Q: How can an antibody grip a largely helical surface where nonpolar patches lie among charged and polar side chains that are costly to pull out of water? The target is a bacterial universal stress protein, and the binder is an antibody Fv.

Target: MPVPMEIRTILVPVDGGPPSEAAVRYALSLAQEERTTLVFCHVQVPVPGYVLDEPLPTGMNVESPEALAWWSAHVLERAQARAAQLGLNARTCSVRANPVRGILDVARAQGVDLIIMGTHGRHGAARALLGSVTEEVLRRANVPVLILPPAAPPRSSGNVDAEDPGALA

Starting design: VH: QVQLKESGPGLVAPSQSLSITCTVSGFSSSSLSVHWVRQPPGKGLEWLGVIWSKGTTAYNSALMSRLSINRDNSKSQVFLKLNSLQTDDTAIYYCARGGIYSVNWLEYWGQGTLVTVSA VL: DIQMTQSPASLSASVGETVTITCRASENIYINLAWYQHKQGKSPQLLVYNAKYLAEGVPSRFSGSGSGTQFSLKINSLQPEDFGSYYCQHTDNGPYTFGGGTKLEIK

Predicted complex (target, then binder):
Amino acid sequence: MPVPMEIRTILVPVDGGPPSEAAVRYALSLAQEERTTLVFCHVQVPVPGYVLDEPLPTGMNVESPEALAWWSAHVLERAQARAAQLGLNARTCSVRANPVRGILDVARAQGVDLIIMGTHGRHGAARALLGSVTEEVLRRANVPVLILPPAAPPRSSGNVDAEDPGALA
Amino acid sequence: QVQLKESGPGLVAPSQSLSITCTVSGFSSSSLSVHWVRQPPGKGLEWLGVIWSKGTTAYNSALMSRLSINRDNSKSQVFLKLNSLQTDDTAIYYCARGGIYSVNWLEYWGQGTLVTVSA
Amino acid sequence: DIQMTQSPASLSASVGETVTITCRASENIYINLAWYQHKQGKSPQLLVYNAKYLAEGVPSRFSGSGSGTQFSLKINSLQPEDFGSYYCQHTDNGPYTFGGGTKLEIK
Repeated sequence: MPVPMEIRTILVPVDGGPPSEAAVRYALSLAQEERTTLVFCHVQVPVPGYVLDEPLPTGMNVESPEALAWWSAHVLERAQARAAQLGLNARTCSVRANPVRGILDVARAQGVDLIIMGTHGRHGAARALLGSVTEEVLRRANVPVLILPPAAPPRSSGNVDAEDPGALA
Repeated sequence: QVQLKESGPGLVAPSQSLSITCTVSGFSSSSLSVHWVRQPPGKGLEWLGVIWSKGTTAYNSALMSRLSINRDNSKSQVFLKLNSLQTDDTAIYYCARGGIYSVNWLEYWGQGTLVTVSA
Repeated sequence: DIQMTQSPASLSASVGETVTITCRASENIYINLAWYQHKQGKSPQLLVYNAKYLAEGVPSRFSGSGSGTQFSLKINSLQPEDFGSYYCQHTDNGPYTFGGGTKLEIK
């Protein structure tokens, strides 16, 4: 008799960078409509060089609390909108705290069953080495932590890879 | 700063349709969701629906058969349409959106526009 | 849909008093609750998010508490500008319903 593992609430820490994007993509694919709630969490820290959909508003100081809040809202809205497009329930949390403490506090407060994270925070190095935040969350979390490698660089798109998709149908 | 402004018809007859436009200015509005809320006279706030940045919507269950929300990101506008109006649809209609703390909580609100449904 | 039951419906108090308003959710919403202030002739204003955190610019005499299904908003040492209506709203899963409201009037 298999032991049922019921995953109802999944926390996905996001920072707008490629490693967290892999975690978001996987969480969206794993979540089931009406059975799973996603919690997207952003810890507000300065993130120079990260890719977001839009630049800061003209005249906004890049180091100000307003700029951090603006980035946080955009990162979280992007994740929420993708979940909504798939009919998934999602919550968002933006926190100004130490990243490890922030993630763990949100996991407790939201009744999280699983944490999904990338191997690194803001730097999308191809190395498999864990970032310090991911490593500490893994050590201290009271729930399973799923850690995803960074997404591979895009392959050259082409008809060669398309020949296999039909065999899976 | 973020500002929202509702523009509506004022007076509408029963059985007709209501259309209200929310214009958002300040931060880029094309990236954030917009909610609609109304308040009938002498009553509380009633959440109507939300449209997310990519156009997906969710609606109040009691109204979803009559309600639609659309957006035009190139104009920073969101549109509310309510069909088959009844007199109890008389209310102040607000658009609102999230901000610093979450996209689900309503930090920024428009001034509201009164719509009266009367024969 | 999650139902939000707010009490009392109205409350009279004097400047300087402390008041508490409660909100009950029909199912567990964890901490996913916001409080708003709504004065006549003005737009609603966010006071508290995630049950207990004050929105920007909200005076420390306001405090939120609770989790699960029971929540409270406490206003210490009422000021003249605090009179008006107060609403809770859950943000757990849509529809994102409001409580029925509490009208706080000057005694």

A: It has to cover the nonpolar patches while giving buried polar groups new partners. All structures and binding changes here come from computation, not measurement. HC and LC mark the binder's heavy and light chains, each numbered sequentially rather than by an antibody scheme.

Q: In the first round, does predicted binding rise after HC F27R + HC W52E?

A: No, it falls sharply. HC Phe27 starts against target Pro57, Met60 and Trp70, and HC Trp52 against target Gln80, Ala81 and Ala84. The variant has no reliable pose, but charges probably suit these largely nonpolar patches poorly.

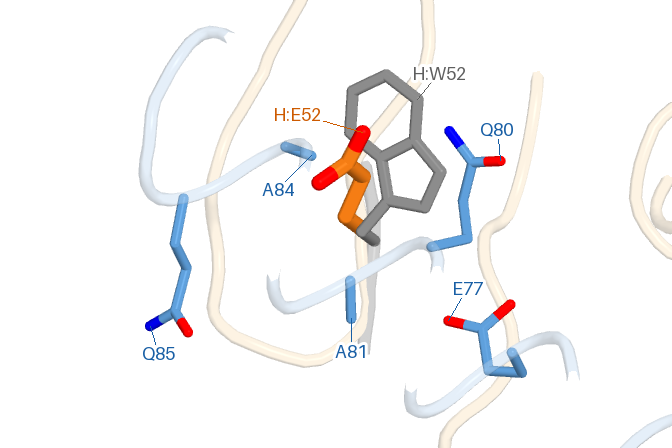
HC W52E overlaid on the earlier pose near target Gln80, Ala81 and Ala84, with the old side chain gray, the new one orange and target residues blue. In every panel, a dashed line is a polar contact in that particular model; the text goes by what most predictions agree on, which may be fewer bonds.

Q: Would you expect HC S33H + LC Y30Q to loosen the hold?

A: Yes, the modelled hold loosens greatly. The HC Ser33 backbone hydrogen-bonds to target Glu77, while LC Tyr30 rests on target Arg91, Gln110 and Gly111. The replacements cannot be placed confidently, and neither can be blamed alone.

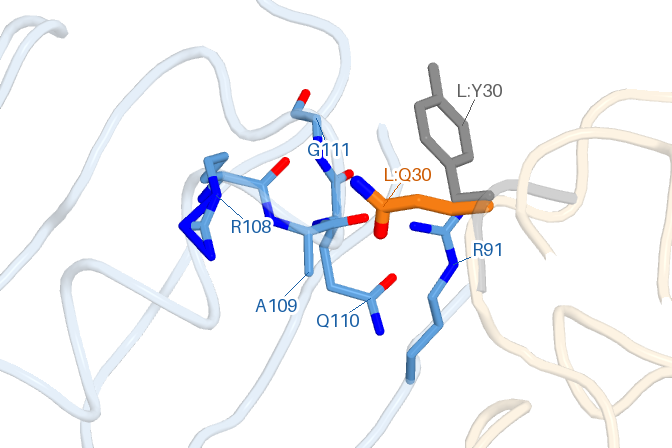
LC Y30Q overlaid on the earlier pose near target Arg91, Gln110 and Gly111.

Q: Does HC S33T + LC Y30R make the binder less effective?

A: Yes, far less by prediction, with no dependable pose. Threonine adds a branch beside target Glu77, and arginine puts positive charge where a ring lay against target Arg91, which may repel it.

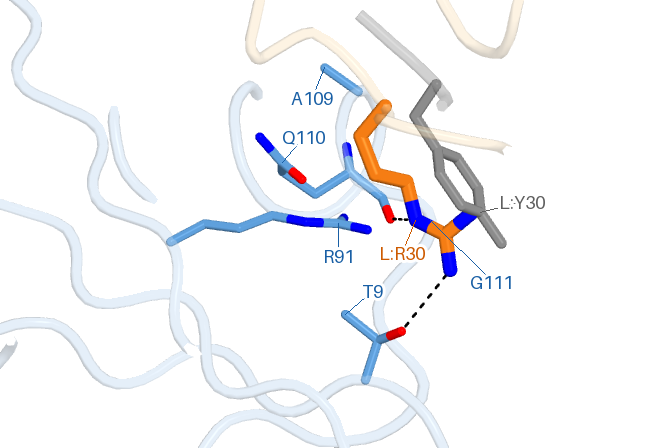
LC Y30R with target Arg91, Gln110 and Gly111.

Q: If HC S102A + HC V103A were the only difference from the incumbent, would binding stay the same?

A: No, it is predicted to drop steeply. Alanine lacks the hydroxyl that HC Ser102 offers target Thr92, and has less surface than HC Val103 presents to target Glu77 and Gln80. The new contacts are uncertain.

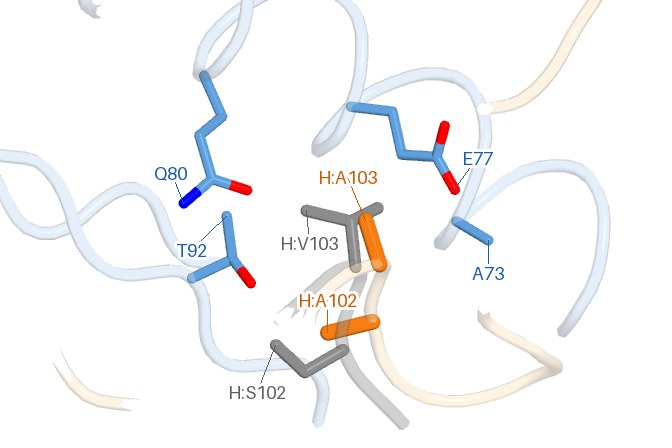
HC S102A + HC V103A with target Glu77, Gln80 and Thr92.

Q: Does binding rise after HC T56M + HC V103K?

A: No, computed binding falls a long way, leaving no clear pose. HC Thr56 ordinarily meets target Ala84 and Gln85. Lysine at HC 103 could in principle pair with target Glu77, but a nearby opposite charge guarantees no fit.

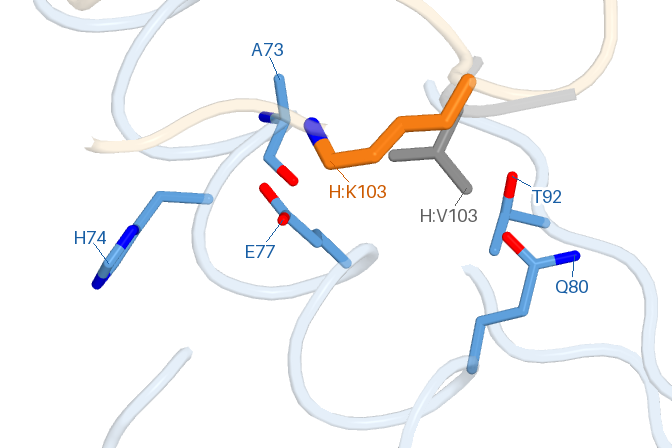
HC V103K with target Ala73, Glu77 and Gln80.

Q: Would you expect HC I100W + HC S102A to weaken the grip?

A: Yes, the predicted grip is much weaker and the placement doubtful. Tryptophan may be too bulky where HC Ile100 meets target Ala69, and the hydroxyl that bonds to target Thr92 is again removed.

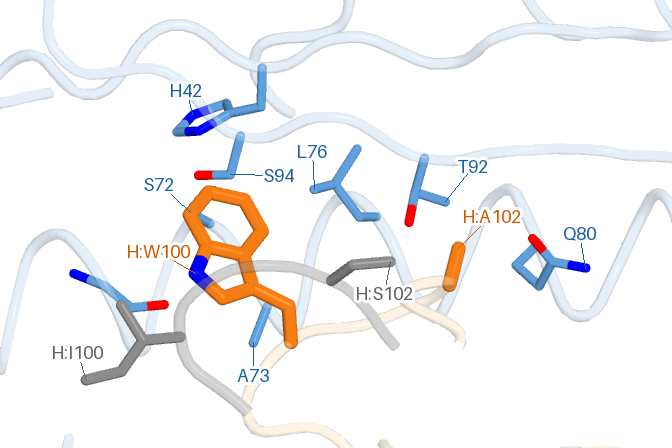
HC I100W + HC S102A overlaid on the earlier pose near target Ala69 and Thr92.

Q: Does HC Y101Q + HC N104V leave the binder less effective?

A: Yes, much less in the model. HC Tyr101 only grazes target Cys93 and Ser94, as HC Asn104 does target Gln80 and Ala90 through Thr92. With no trustworthy new pose, such faint contacts leave the loss unexplained.

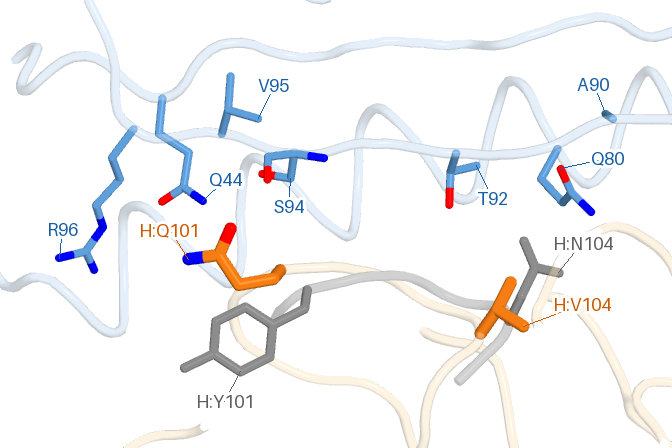
HC Y101Q + HC N104V with target Gln80, Thr92 and Ser94.

Q: With only HC S102P + LC D92N changed, would binding hold steady?

A: No, a large decrease is predicted, and the pose is unresolved. Proline removes the hydroxyl facing target Thr92 and constrains the loop. Asparagine removes the charge behind the salt bridge from LC Asp92 to target Arg91. Either could matter.

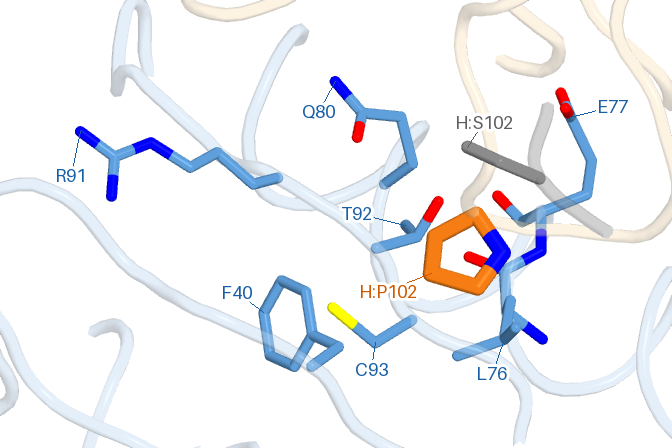
HC S102P overlaid on the earlier pose near target Gln80, Arg91 and Thr92.

Q: Does binding improve after HC S53R?

A: No, predicted binding plunges. HC Ser53 nestles against target Glu77, hydrogen-bonding through both backbone and side chain. Arginine cannot be placed reliably; its bulk probably outweighs its complementary charge.

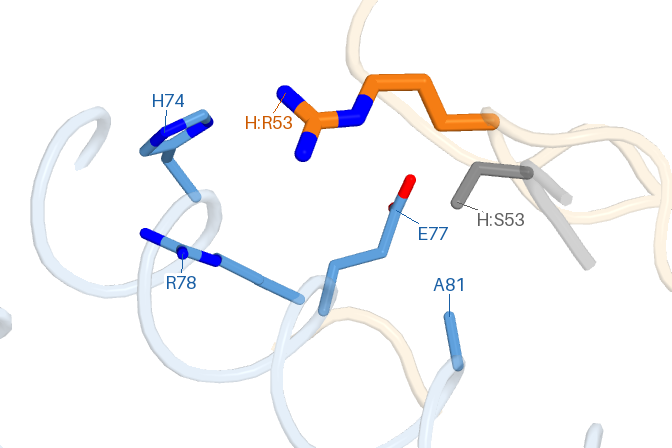
HC S53R with target His74, Glu77 and Arg78.

Q: Would HC T56R + HC G99D loosen the hold?

A: Yes, severely in the prediction, with no settled pose. Arginine may crowd target Ala84 and Gln85, while aspartate may bury a charge where HC Gly99 just brushes target Ala73.

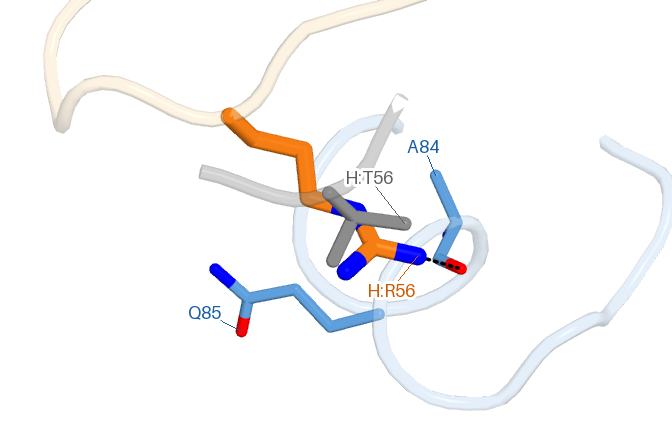
HC T56R with target Ala84 and Gln85.

Q: Does HC S33Y render the binder less effective?

A: Yes, it is expected to bind far less well. Its geometry is uncertain, but a broad ring may disturb the backbone hydrogen bond from HC 33 to target Glu77.

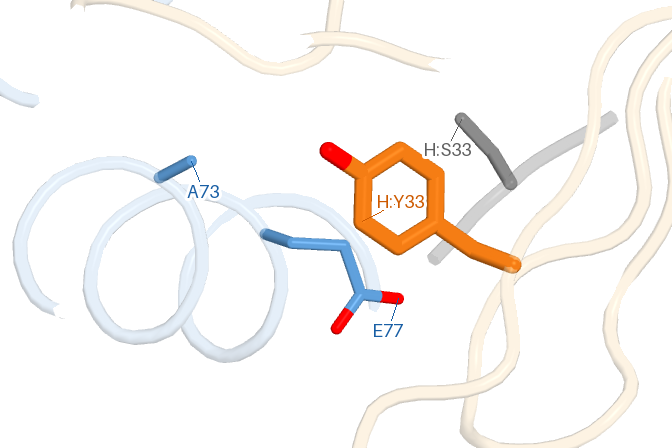
HC S33Y with target Ala73 and Glu77.

Q: If HC S30N + HC S102R were the only change, would binding be the same?

A: No, modelled binding decreases greatly, so the starting design remains the incumbent. HC Ser30 hardly reaches target Glu54, whereas HC Ser102 bonds to target Thr92, where arginine may not fit. No convincing pose emerges to check that.

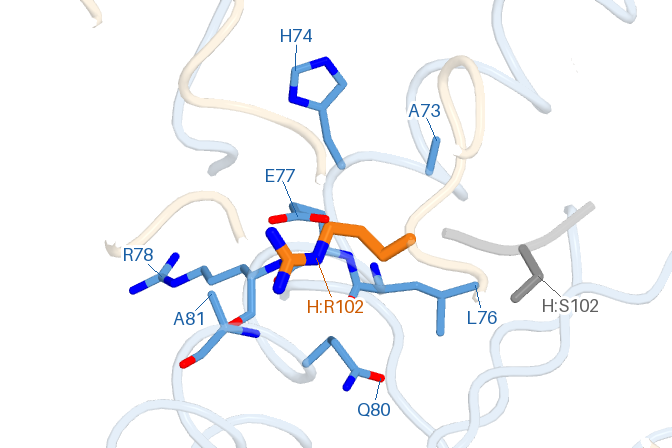
HC S102R overlaid on the earlier pose near target Ala73, Glu77 and Gln80.

Q: Does binding rise after HC S31G + HC S33K?

A: Yes, it is predicted to rise, making this the incumbent. HC Lys33 keeps the backbone bond to target Glu77, lies against that residue and adds a hydrogen bond to target Gln80. A slender, flexible, positive side chain plausibly suits this acidic spot, though the mutations are not tested separately. HC Gly31 gives up serine's hydrogen bonds to target Glu54 and His74.

Elsewhere, HC Trp52 gains a hydrogen bond to target Gln80, and HC Ile100 reaches target Glu66 and Trp70. HC Ser53 loses its packing and backbone bond with target Glu77.

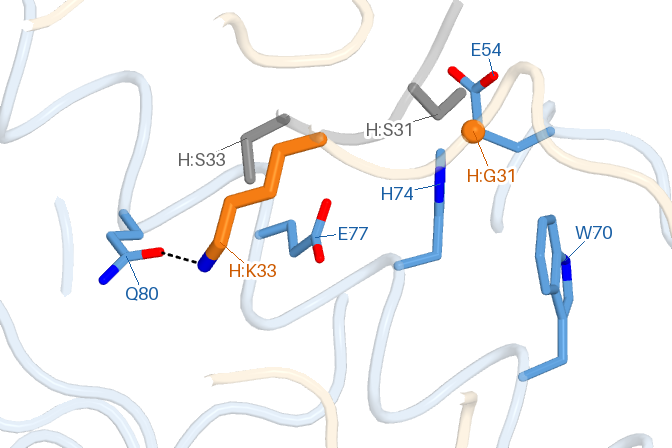
HC S31G + HC S33K with target Glu54, His74, Glu77 and Gln80.

Q: Would you expect HC F27E + HC T56W to loosen this design's hold?

A: Yes, the computed hold is far looser and the pose unreliable. Glutamate seems a poor substitute for a ring against target Pro57 and Met60, and tryptophan may overfill the space beside target Ala84 and Gln85.

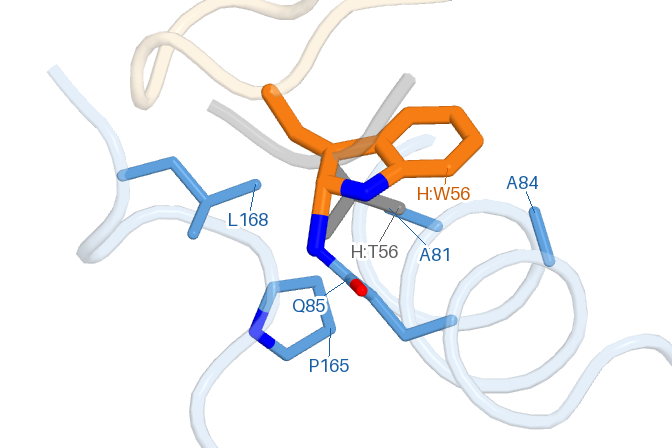
HC T56W with target Ala81, Ala84 and Gln85.

Q: Does HC K54V make the binder less effective?

A: No, it is predicted to be more effective, and the mutation is kept. HC Lys54 skims target Glu54 and Arg78, while valine skims target Ala81. Removing positive charge near that arginine might help, but these marginal contacts do not establish why.

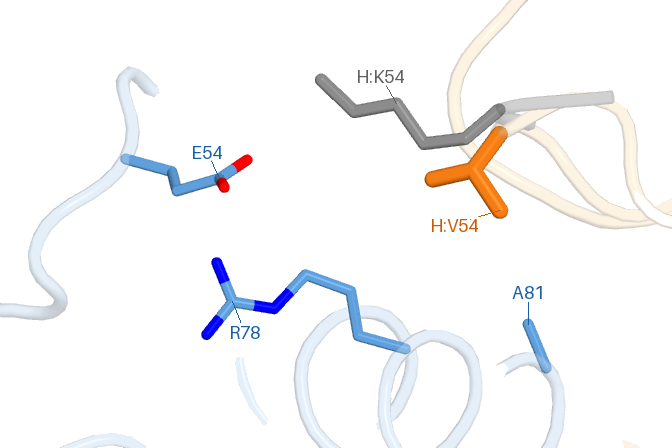
HC K54V with target Glu54, Arg78 and Ala81.

Q: If only HC Y101F + LC Y30D differed from the incumbent, would binding stay level?

A: No, predicted binding drops heavily, and the incumbent stands. The ring at HC 101 keeps target Ala69 but trades target Arg96 for Glu66. LC Asp30 hydrogen-bonds to target Gln110, replacing tyrosine's packing against target Gln110 and Gly111. LC Asn32 loses its own bond to that glutamine, while HC Thr56 gains contact with target Ala81. The new contacts apparently do not repay those lost.

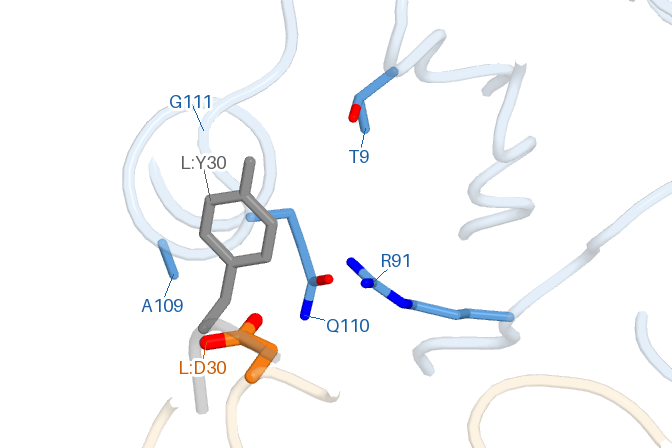
LC Y30D with target Arg91, Gln110 and Gly111.

Q: Does binding rise after HC S28P + LC G94W?

A: Yes, it rises in the model, and both mutations stay. LC Gly94 scarcely meets target Asn89, whereas tryptophan covers target Ala84 and Leu88. HC Pro28 loses serine's hydrogen bond to target Trp70 but still leans on it. HC Phe27 adds contacts with target Glu54 and Leu56, the HC Ser29 backbone bonds to target Glu54, and HC Leu32 leaves target Ala73. Extra nonpolar burial and a stiffer loop could each contribute.

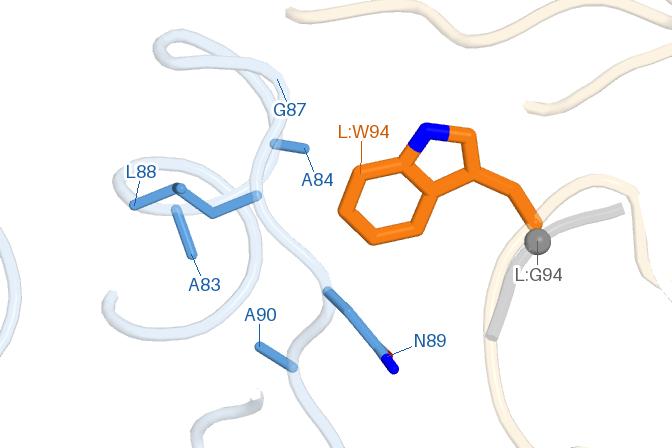
LC G94W with target Ala84, Leu88 and Asn89.

Q: Which design is best overall?

A: The one carrying HC S28P + HC S31G + HC S33K + HC K54V + LC G94W. It is predicted to bind far better than the start, with a confidently modelled interface.

Final design: VH: QVQLKESGPGLVAPSQSLSITCTVSGFPSSGLKVHWVRQPPGKGLEWLGVIWSVGTTAYNSALMSRLSINRDNSKSQVFLKLNSLQTDDTAIYYCARGGIYSVNWLEYWGQGTLVTVSA VL: DIQMTQSPASLSASVGETVTITCRASENIYINLAWYQHKQGKSPQLLVYNAKYLAEGVPSRFSGSGSGTQFSLKINSLQPEDFGSYYCQHTDNWPYTFGGGTKLEIK

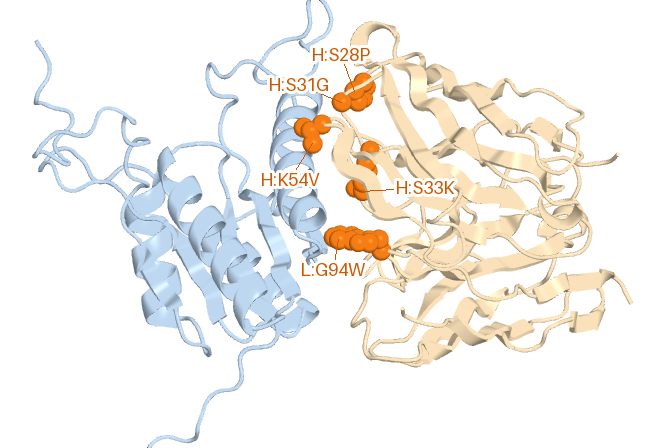
The final complex, with the target pale blue, the binder pale orange and side chains that differ from the start as orange spheres.

Q: What does this target want from a binder?

A: The predictions favor polar partners flanked by aromatic packing. In the final model, HC Lys33 forms a salt bridge with target Glu77 and, like HC Trp52, hydrogen-bonds to target Gln80. LC Asp92 pairs with target Arg91, and the backbone of HC 29 to 31 bonds to target Glu54.

Around these, they favor rings at HC 27 for target Pro57, Met60 and Trp70, at HC 52 and LC 94 around target Ala84, and at LC 30 beside target Gln110. Compact nonpolar side chains suit HC 28, 54, 100 and 103.

They disfavor tyrosine at HC 33 and arginine at HC 53. Less certainly, since the evidence comes from paired mutations, they also argue against swapping interface rings for charges, enlarging HC Thr56 or replacing HC Ser102.